# Substitutions in a minibinder against a TNase-like protein

The target is a TNase-like domain-containing protein from Chloroflexota.

Target sequence: MRLTIAITVFTALLVACSSDNSTATPTHSEPAIGPGPPQTVINCAGCPLVDVTRVIDGDTVDTSAGRVRFYGVDTPERGEACFSEATAATENLAGGQVRLEDGPRLTDNFSRRLAYVYDAAGNSIDVQLVAGGYARAWTQDGQHRDVLVTLERSARENEAGCLWG

Starting binder sequence: MDEEDLPAVIFTLARIILNRLEASASPSQKKEIKKLLALVSKLDPGSEENVKEVIKIAKKAAKTGKGSSEPEQFIKVIESLWKKYKEKEKQ

Here is the predicted structure of the unmutated complex.
Amino acid sequence: MRLTIAITVFTALLVACSSDNSTATPTHSEPAIGPGPPQTVINCAGCPLVDVTRVIDGDTVDTSAGRVRFYGVDTPERGEACFSEATAATENLAGGQVRLEDGPRLTDNFSRRLAYVYDAAGNSIDVQLVAGGYARAWTQDGQHRDVLVTLERSARENEAGCLWG
Amino acid sequence: MDEEDLPAVIFTLARIILNRLEASASPSQKKEIKKLLALVSKLDPGSEENVKEVIKIAKKAAKTGKGSSEPEQFIKVIESLWKKYKEKEKQ
């Protein structure tokens, strides 16, 4: 078991040993450090939490707050290559609960709720789908559009995932 | 998007890698990963030395991940973003 190597590197700097017992669990890091210069773009540990009742496909889930279409991504449609892989990625990333962040449009043209989607710890699922090569970025609008477009370009250049591999 | 934002995107991806490893880690590994997450949250992405340190942390963490190739794919994205940032900074 090789756990000593990767962790030892950081001991030279870290000494905060006493506060490891207080955290309720995964890094729902409190907003104690506000969003200064953009060090935590597309992260929302404080966004409202809802239960996931069903994953429909890679960019659509049913929740206790209704059906949600992911704001920042387009995943393959049923019958297209990568559909099953993108759906499975969203199932794995979402788990049983997600957090929702509104964009500038609250619903799409089919009256589905639009939201950027995060896991319970506040990590963007939109980001992970794009960076992992399961989704294209939504290019029309949204406060996270530019970051997601940049991530898609990088994922494509690096032949990531089922979309670009 | 401004290249000035690329370090923050790198930090976001690095935190994602650490969080995913934490989810499957043993209790002692979870404790160490939480210390790394706390460090990353305190580092200012405006410092090139801090960005290099975060990339180093993320790369070592991704190599210890078993079986899944997704963390290593995120490392490739991180490295591409860093190159883009550094190329812009030269001029």

All structures here are predicted, and every binding outcome is computed from their interfaces rather than measured.

## Candidate 1: L13Y

The first parent is the starting design, whose Leu13, in helix 1, only grazes target Val127, Ala131 and Leu151. With tyrosine there, the candidate is predicted to bind worse and is dropped.

Tyr13 rests against target Ala131 and hydrogen-bonds to its backbone, but the binder shifts, and its Met1 and Val9 lose contact with target Val147. The ring may need more room than the original pose allows.

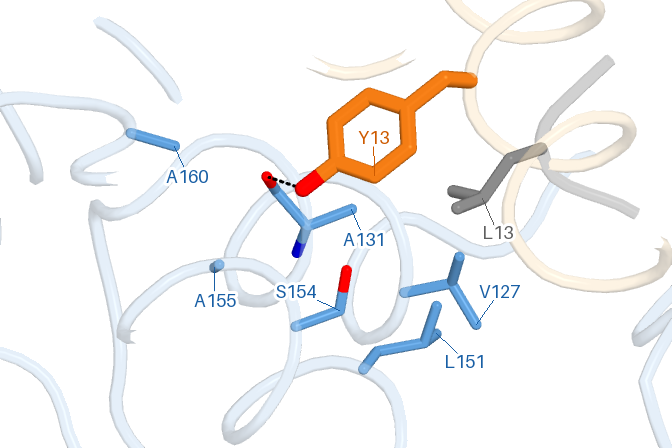
L13Y near target Val127, Ala131 and Leu151, with the old side chain gray, the new one orange and target residues blue. Only one of the repeated predictions is pictured each time, with dashes for its possible hydrogen bonds; some don't hold up in repeat predictions, and the text doesn't count them.

## Candidate 2: I16V

Binder Ile16, in helix 1, lies against target Asn123, Val127 and Gln128. Shortening it to valine is computed to be unfavorable, so isoleucine stays.

Val16 reaches only Gln128 of these, and the binder repositions. New contacts form elsewhere, but they apparently do not make up for the packing that isoleucine's extra carbon provides.

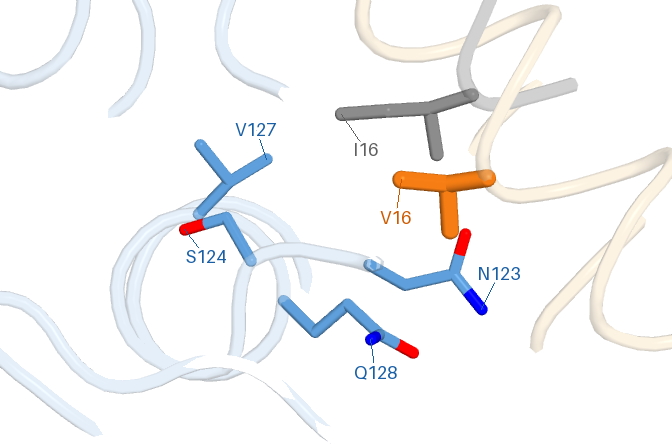
I16V beside target Asn123, Val127 and Gln128.

## Candidate 3: E32D

Binder Glu32, in helix 2, has no persistent contact with the target. The aspartate candidate comes out about level, and the parent is retained.

Although the pose moves, Asp32 also finds no partner. A substitution that preserves charge outside the interface probably has little to act on.

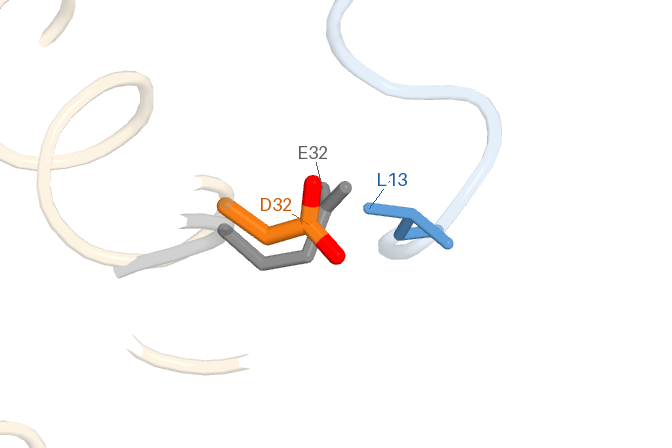
E32D with target Leu13, the old binder superimposed on the new pose.

## Candidate 4: L36W and F74Y

Binder Leu36, in helix 2, makes no lasting target contact, while Phe74, in helix 4, sits against target Gln128 and Ala131. With both replaced, the modelled interface deteriorates sharply, and the pair is discarded.

Trp36 does not engage the target. Tyr74 keeps the old contacts and adds a hydrogen bond to the backbone of target Gln128, while binder Glu70 loses its hydrogen bond to target Tyr134. Bulky tryptophan might disturb the binder's own packing, but this candidate cannot separate the two effects.

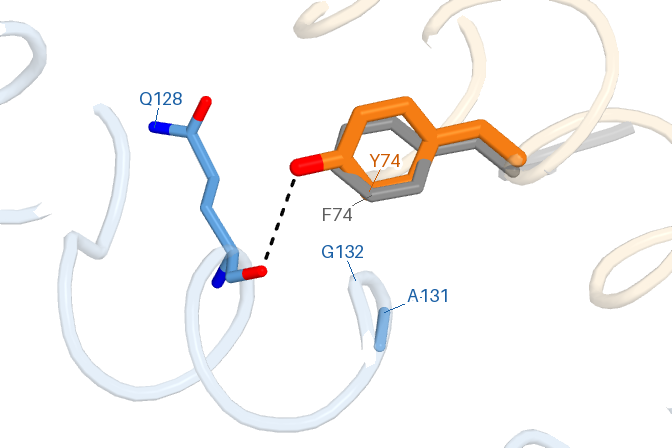
F74Y beside target Gln128, Ala131 and Gly132.

## Candidate 5: Q73I

Binder Gln73, in helix 4, touches target Ala160. Isoleucine here is predicted to improve binding, and this candidate becomes the parent.

Ile73 touches the same alanine, whose methyl group plausibly suits a hydrocarbon neighbor better than a polar amide. The pose also adjusts, and binder Lys84 gains a salt bridge to target Glu157. That bridge appears in candidate 4 too, so it is no guarantee of a gain.

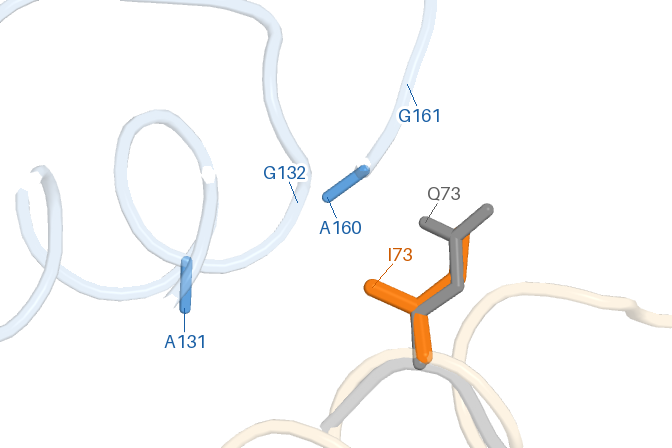
Q73I near target Ala131, Gly132, Ala160 and Gly161.

## Candidate 6: V77I

One turn along helix 4, binder Val77 contacts target Ser154. The isoleucine candidate comes out ahead in the prediction, so V77I joins Q73I in the parent.

In a shifted pose, Ile77 keeps that contact and also reaches target Ala131 and Ala155. The added carbon likely fills space beside these small side chains, burying more nonpolar surface.

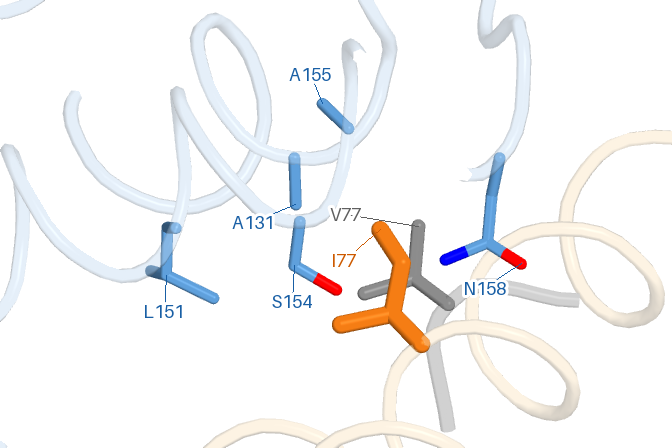
V77I among target Ala131, Ser154 and Ala155.

## Candidate 7: F74Y

Binder Phe74 still lies against target Gln128 and Ala131. Changing it alone to tyrosine leaves predicted binding about the same, and phenylalanine stays.

The pose moves, yet Tyr74 has the same partners, this time without the backbone hydrogen bond. The shared aromatic ring seems to do the work. This points toward L36W as the problem in candidate 4, although the parents differ and L36W is not isolated.

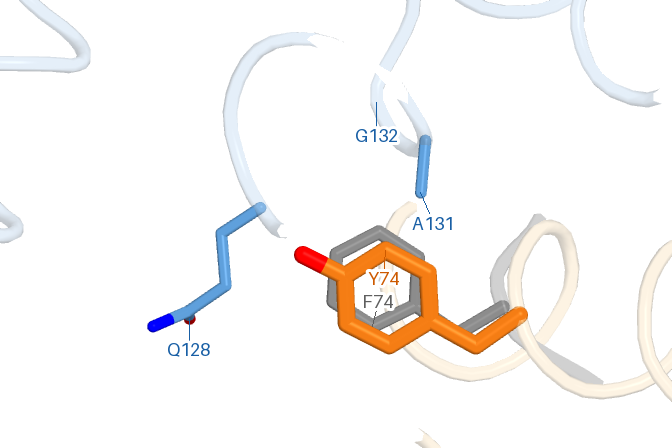
F74Y with target Gln128, Ala131 and Gly132.

## Candidate 8: M1Q and V9A

Binder Met1, in the N-terminal loop, touches target Asp146, and binder Val9, in helix 1, meets target Val147 and Leu151. Together the substitutions are computed to be favorable, and both enter the parent.

Gln1 has no stable partner, while Ala9 settles against target Thr150 and Leu151. As the binder moves, its Asp2 forms a salt bridge with target Arg153 and its Glu4 meets target Thr150, though its Glu3 approaches the like-charged target Asp146. A smaller residue at position 9 may let this end seat better, but neither substitution can be credited alone.

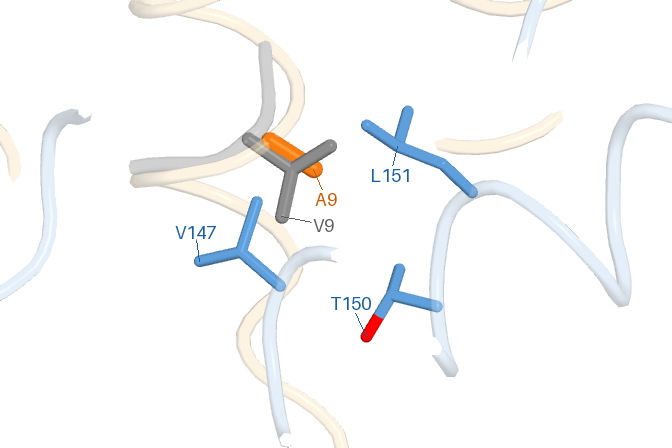
V9A near target Val147, Thr150 and Leu151, the old binder overlaid on the new pose.

## Candidate 9: A8T

Binder Ala8, in helix 1, rests on target Thr40 and Val41. Threonine makes no appreciable difference to the prediction and is not adopted.

Thr8 hydrogen-bonds to the backbone of target Thr40 and touches both that residue and target Val147. Meanwhile the bridge from binder Asp2 to target Arg153 disappears, as does the like-charge pairing at binder Glu3. Gains and losses may roughly cancel.

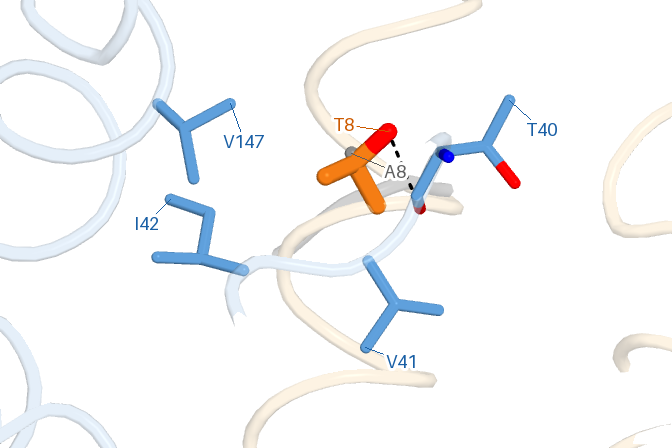
A8T beside target Thr40, Val41 and Val147.

## Candidate 10: I16Y

Binder Ile16 spans target Asn123, Val127 and Gln128 in this parent too. The tyrosine candidate comes out far behind in the prediction and is set aside.

Tyr16 hydrogen-bonds to target Gln128 and still touches Asn123, but loses Val127. Valine loses that contact as well, which suggests that the site rewards an aliphatic shape able to reach target Val127. A new hydrogen bond does not appear to replace that fit.

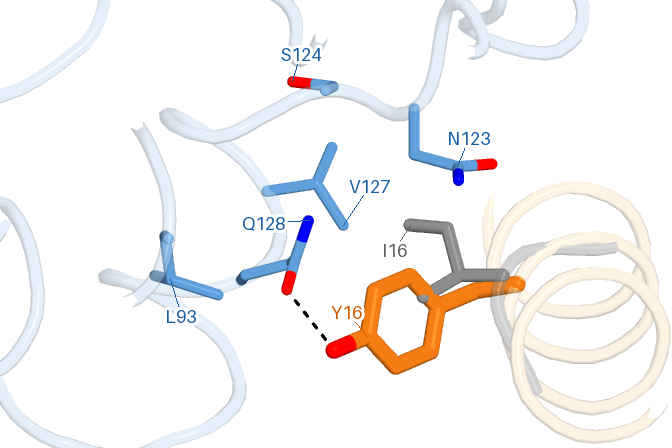
I16Y among target Leu93, Asn123, Val127 and Gln128.

## Candidate 11: F74Y

In the parent that now carries M1Q and V9A, Phe74 contacts target Gln128 and Ala131. Tyrosine is computed to be roughly neutral, leaving the parent unchanged.

Tyr74 retains only the Ala131 contact, and the salt bridge and like-charge pairing of the binder's N-terminal loop both vanish. Once more, the hydroxyl seems to add nothing useful.

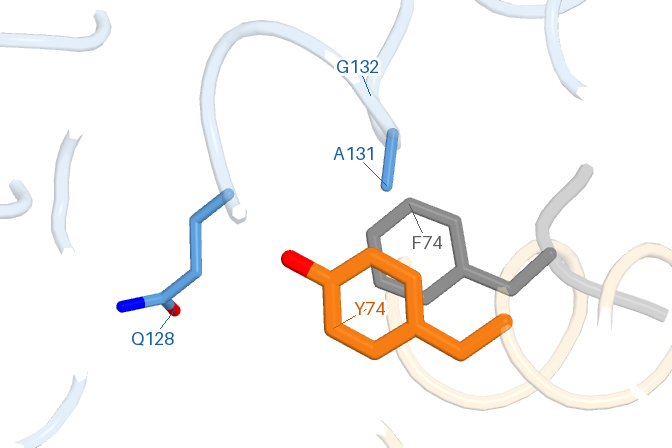
F74Y next to target Gln128, Ala131 and Gly132.

## Candidate 12: D2Y

Binder Asp2, in the N-terminal loop, holds target Arg153 through a salt bridge and a backbone hydrogen bond. With tyrosine, the candidate is predicted to bind about as well as the parent, which is kept.

Tyr2 instead lies against target Thr139, Arg145 and Val149. Either this packing compensates for the lost polar contacts, or the loop contributes little in both arrangements.

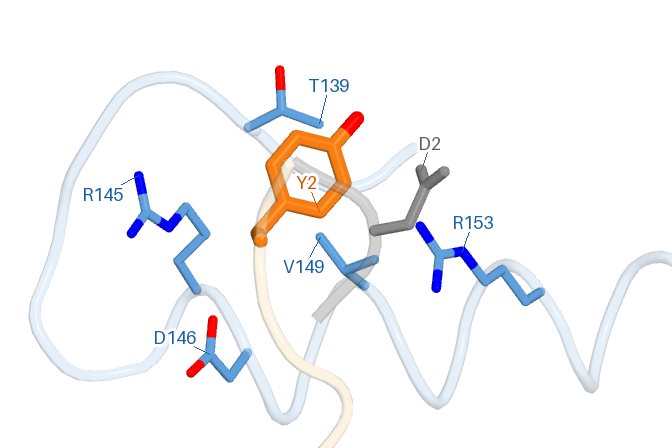
D2Y near target Thr139, Arg145, Val149 and Arg153, the old binder superimposed on the new pose.

## Candidate 13: S41M

Binder Ser41, in helix 2, has no consistent target partner. Methionine leaves the prediction essentially unchanged and is not carried forward.

Met41 likewise stays out of the interface, which probably explains the result. Elsewhere, binder Arg15 trades its hydrogen bond to target Asn43 for contact with target Val41.

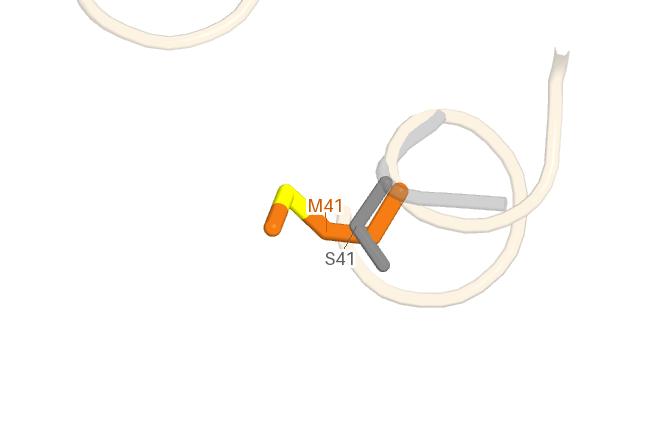
S41M, with the old binder overlaid on the new pose and no target residue near enough to draw.

## Candidate 14: F11L

Binder Phe11, in helix 1, leans on target Val41. The leucine candidate roughly ties with the parent in the prediction and does not replace it.

Leu11 covers the same valine, while some other contacts rearrange. This spot appears to accept either an aromatic or an aliphatic hydrophobic side chain.

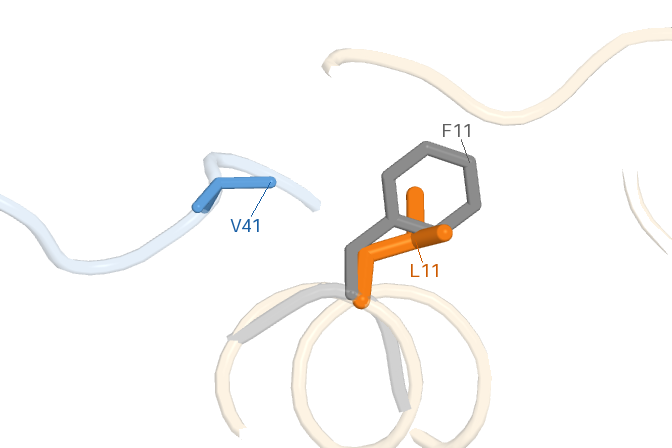
F11L beside target Val41.

## Candidate 15: R20N

Binder Arg20, in helix 1, hydrogen-bonds to target Gln128. With asparagine, the modelled interface is about as favorable as before, and the parent stands.

Asn20 bonds to target Asn123 instead. One polar contact apparently serves as well as the other, with no evident need for a positive charge.

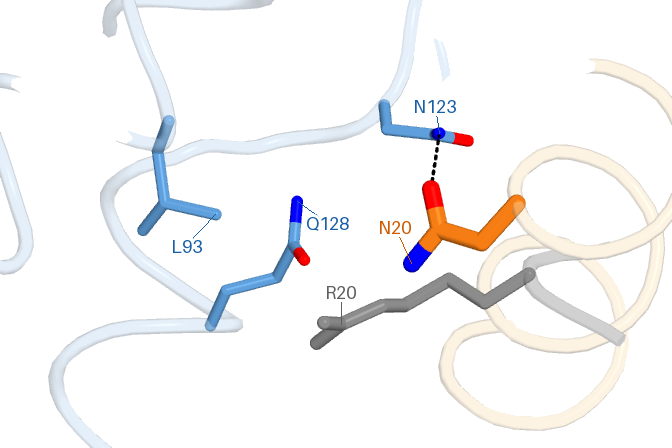
R20N near target Leu93, Asn123 and Gln128.

## The resulting design: M1Q, V9A, Q73I and V77I

Candidate 8 is the best design overall. It is predicted to bind far better than the starting design, and its interface is modelled with confidence.

Final binder sequence: QDEEDLPAAIFTLARIILNRLEASASPSQKKEIKKLLALVSKLDPGSEENVKEVIKIAKKAAKTGKGSSEPEIFIKIIESLWKKYKEKEKQ

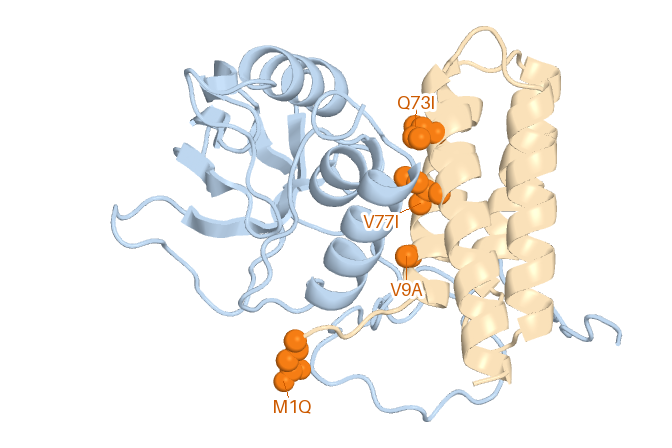
The whole final complex, with the target pale blue, the binder pale orange and side chains that differ from the start as orange spheres.

## What the predictions favor against this target

Binder helices 1 and 4 carry most of the interface. On helix 4, the predictions favor isoleucine at position 73, against target Ala160, and at position 77, against target Ala131, Ser154 and Ala155. Binder position 74 accepts phenylalanine or tyrosine over target Ala131. Alongside, binder Ser80 and Lys84 make polar contacts with target Asn158 and Glu157, though their importance is untested.

On helix 1, the predictions prefer Ile16, which reaches target Val127, to valine or tyrosine, and Leu13 to tyrosine. A small Ala9 beside target Thr150 and Leu151 is favored when paired with M1Q. Binder position 11 takes phenylalanine or leucine, and position 20 arginine or asparagine. The acidic N-terminal loop pairs with target Arg153, but the bridge from binder Asp2 seems dispensable.

The changes to avoid are tyrosine at binder position 13 or 16, a shorter side chain at 16 and, less certainly, tryptophan at 36. Overall, the predictions favor well-fitted nonpolar side chains over larger ones that add a hydrogen bond at the expense of existing packing.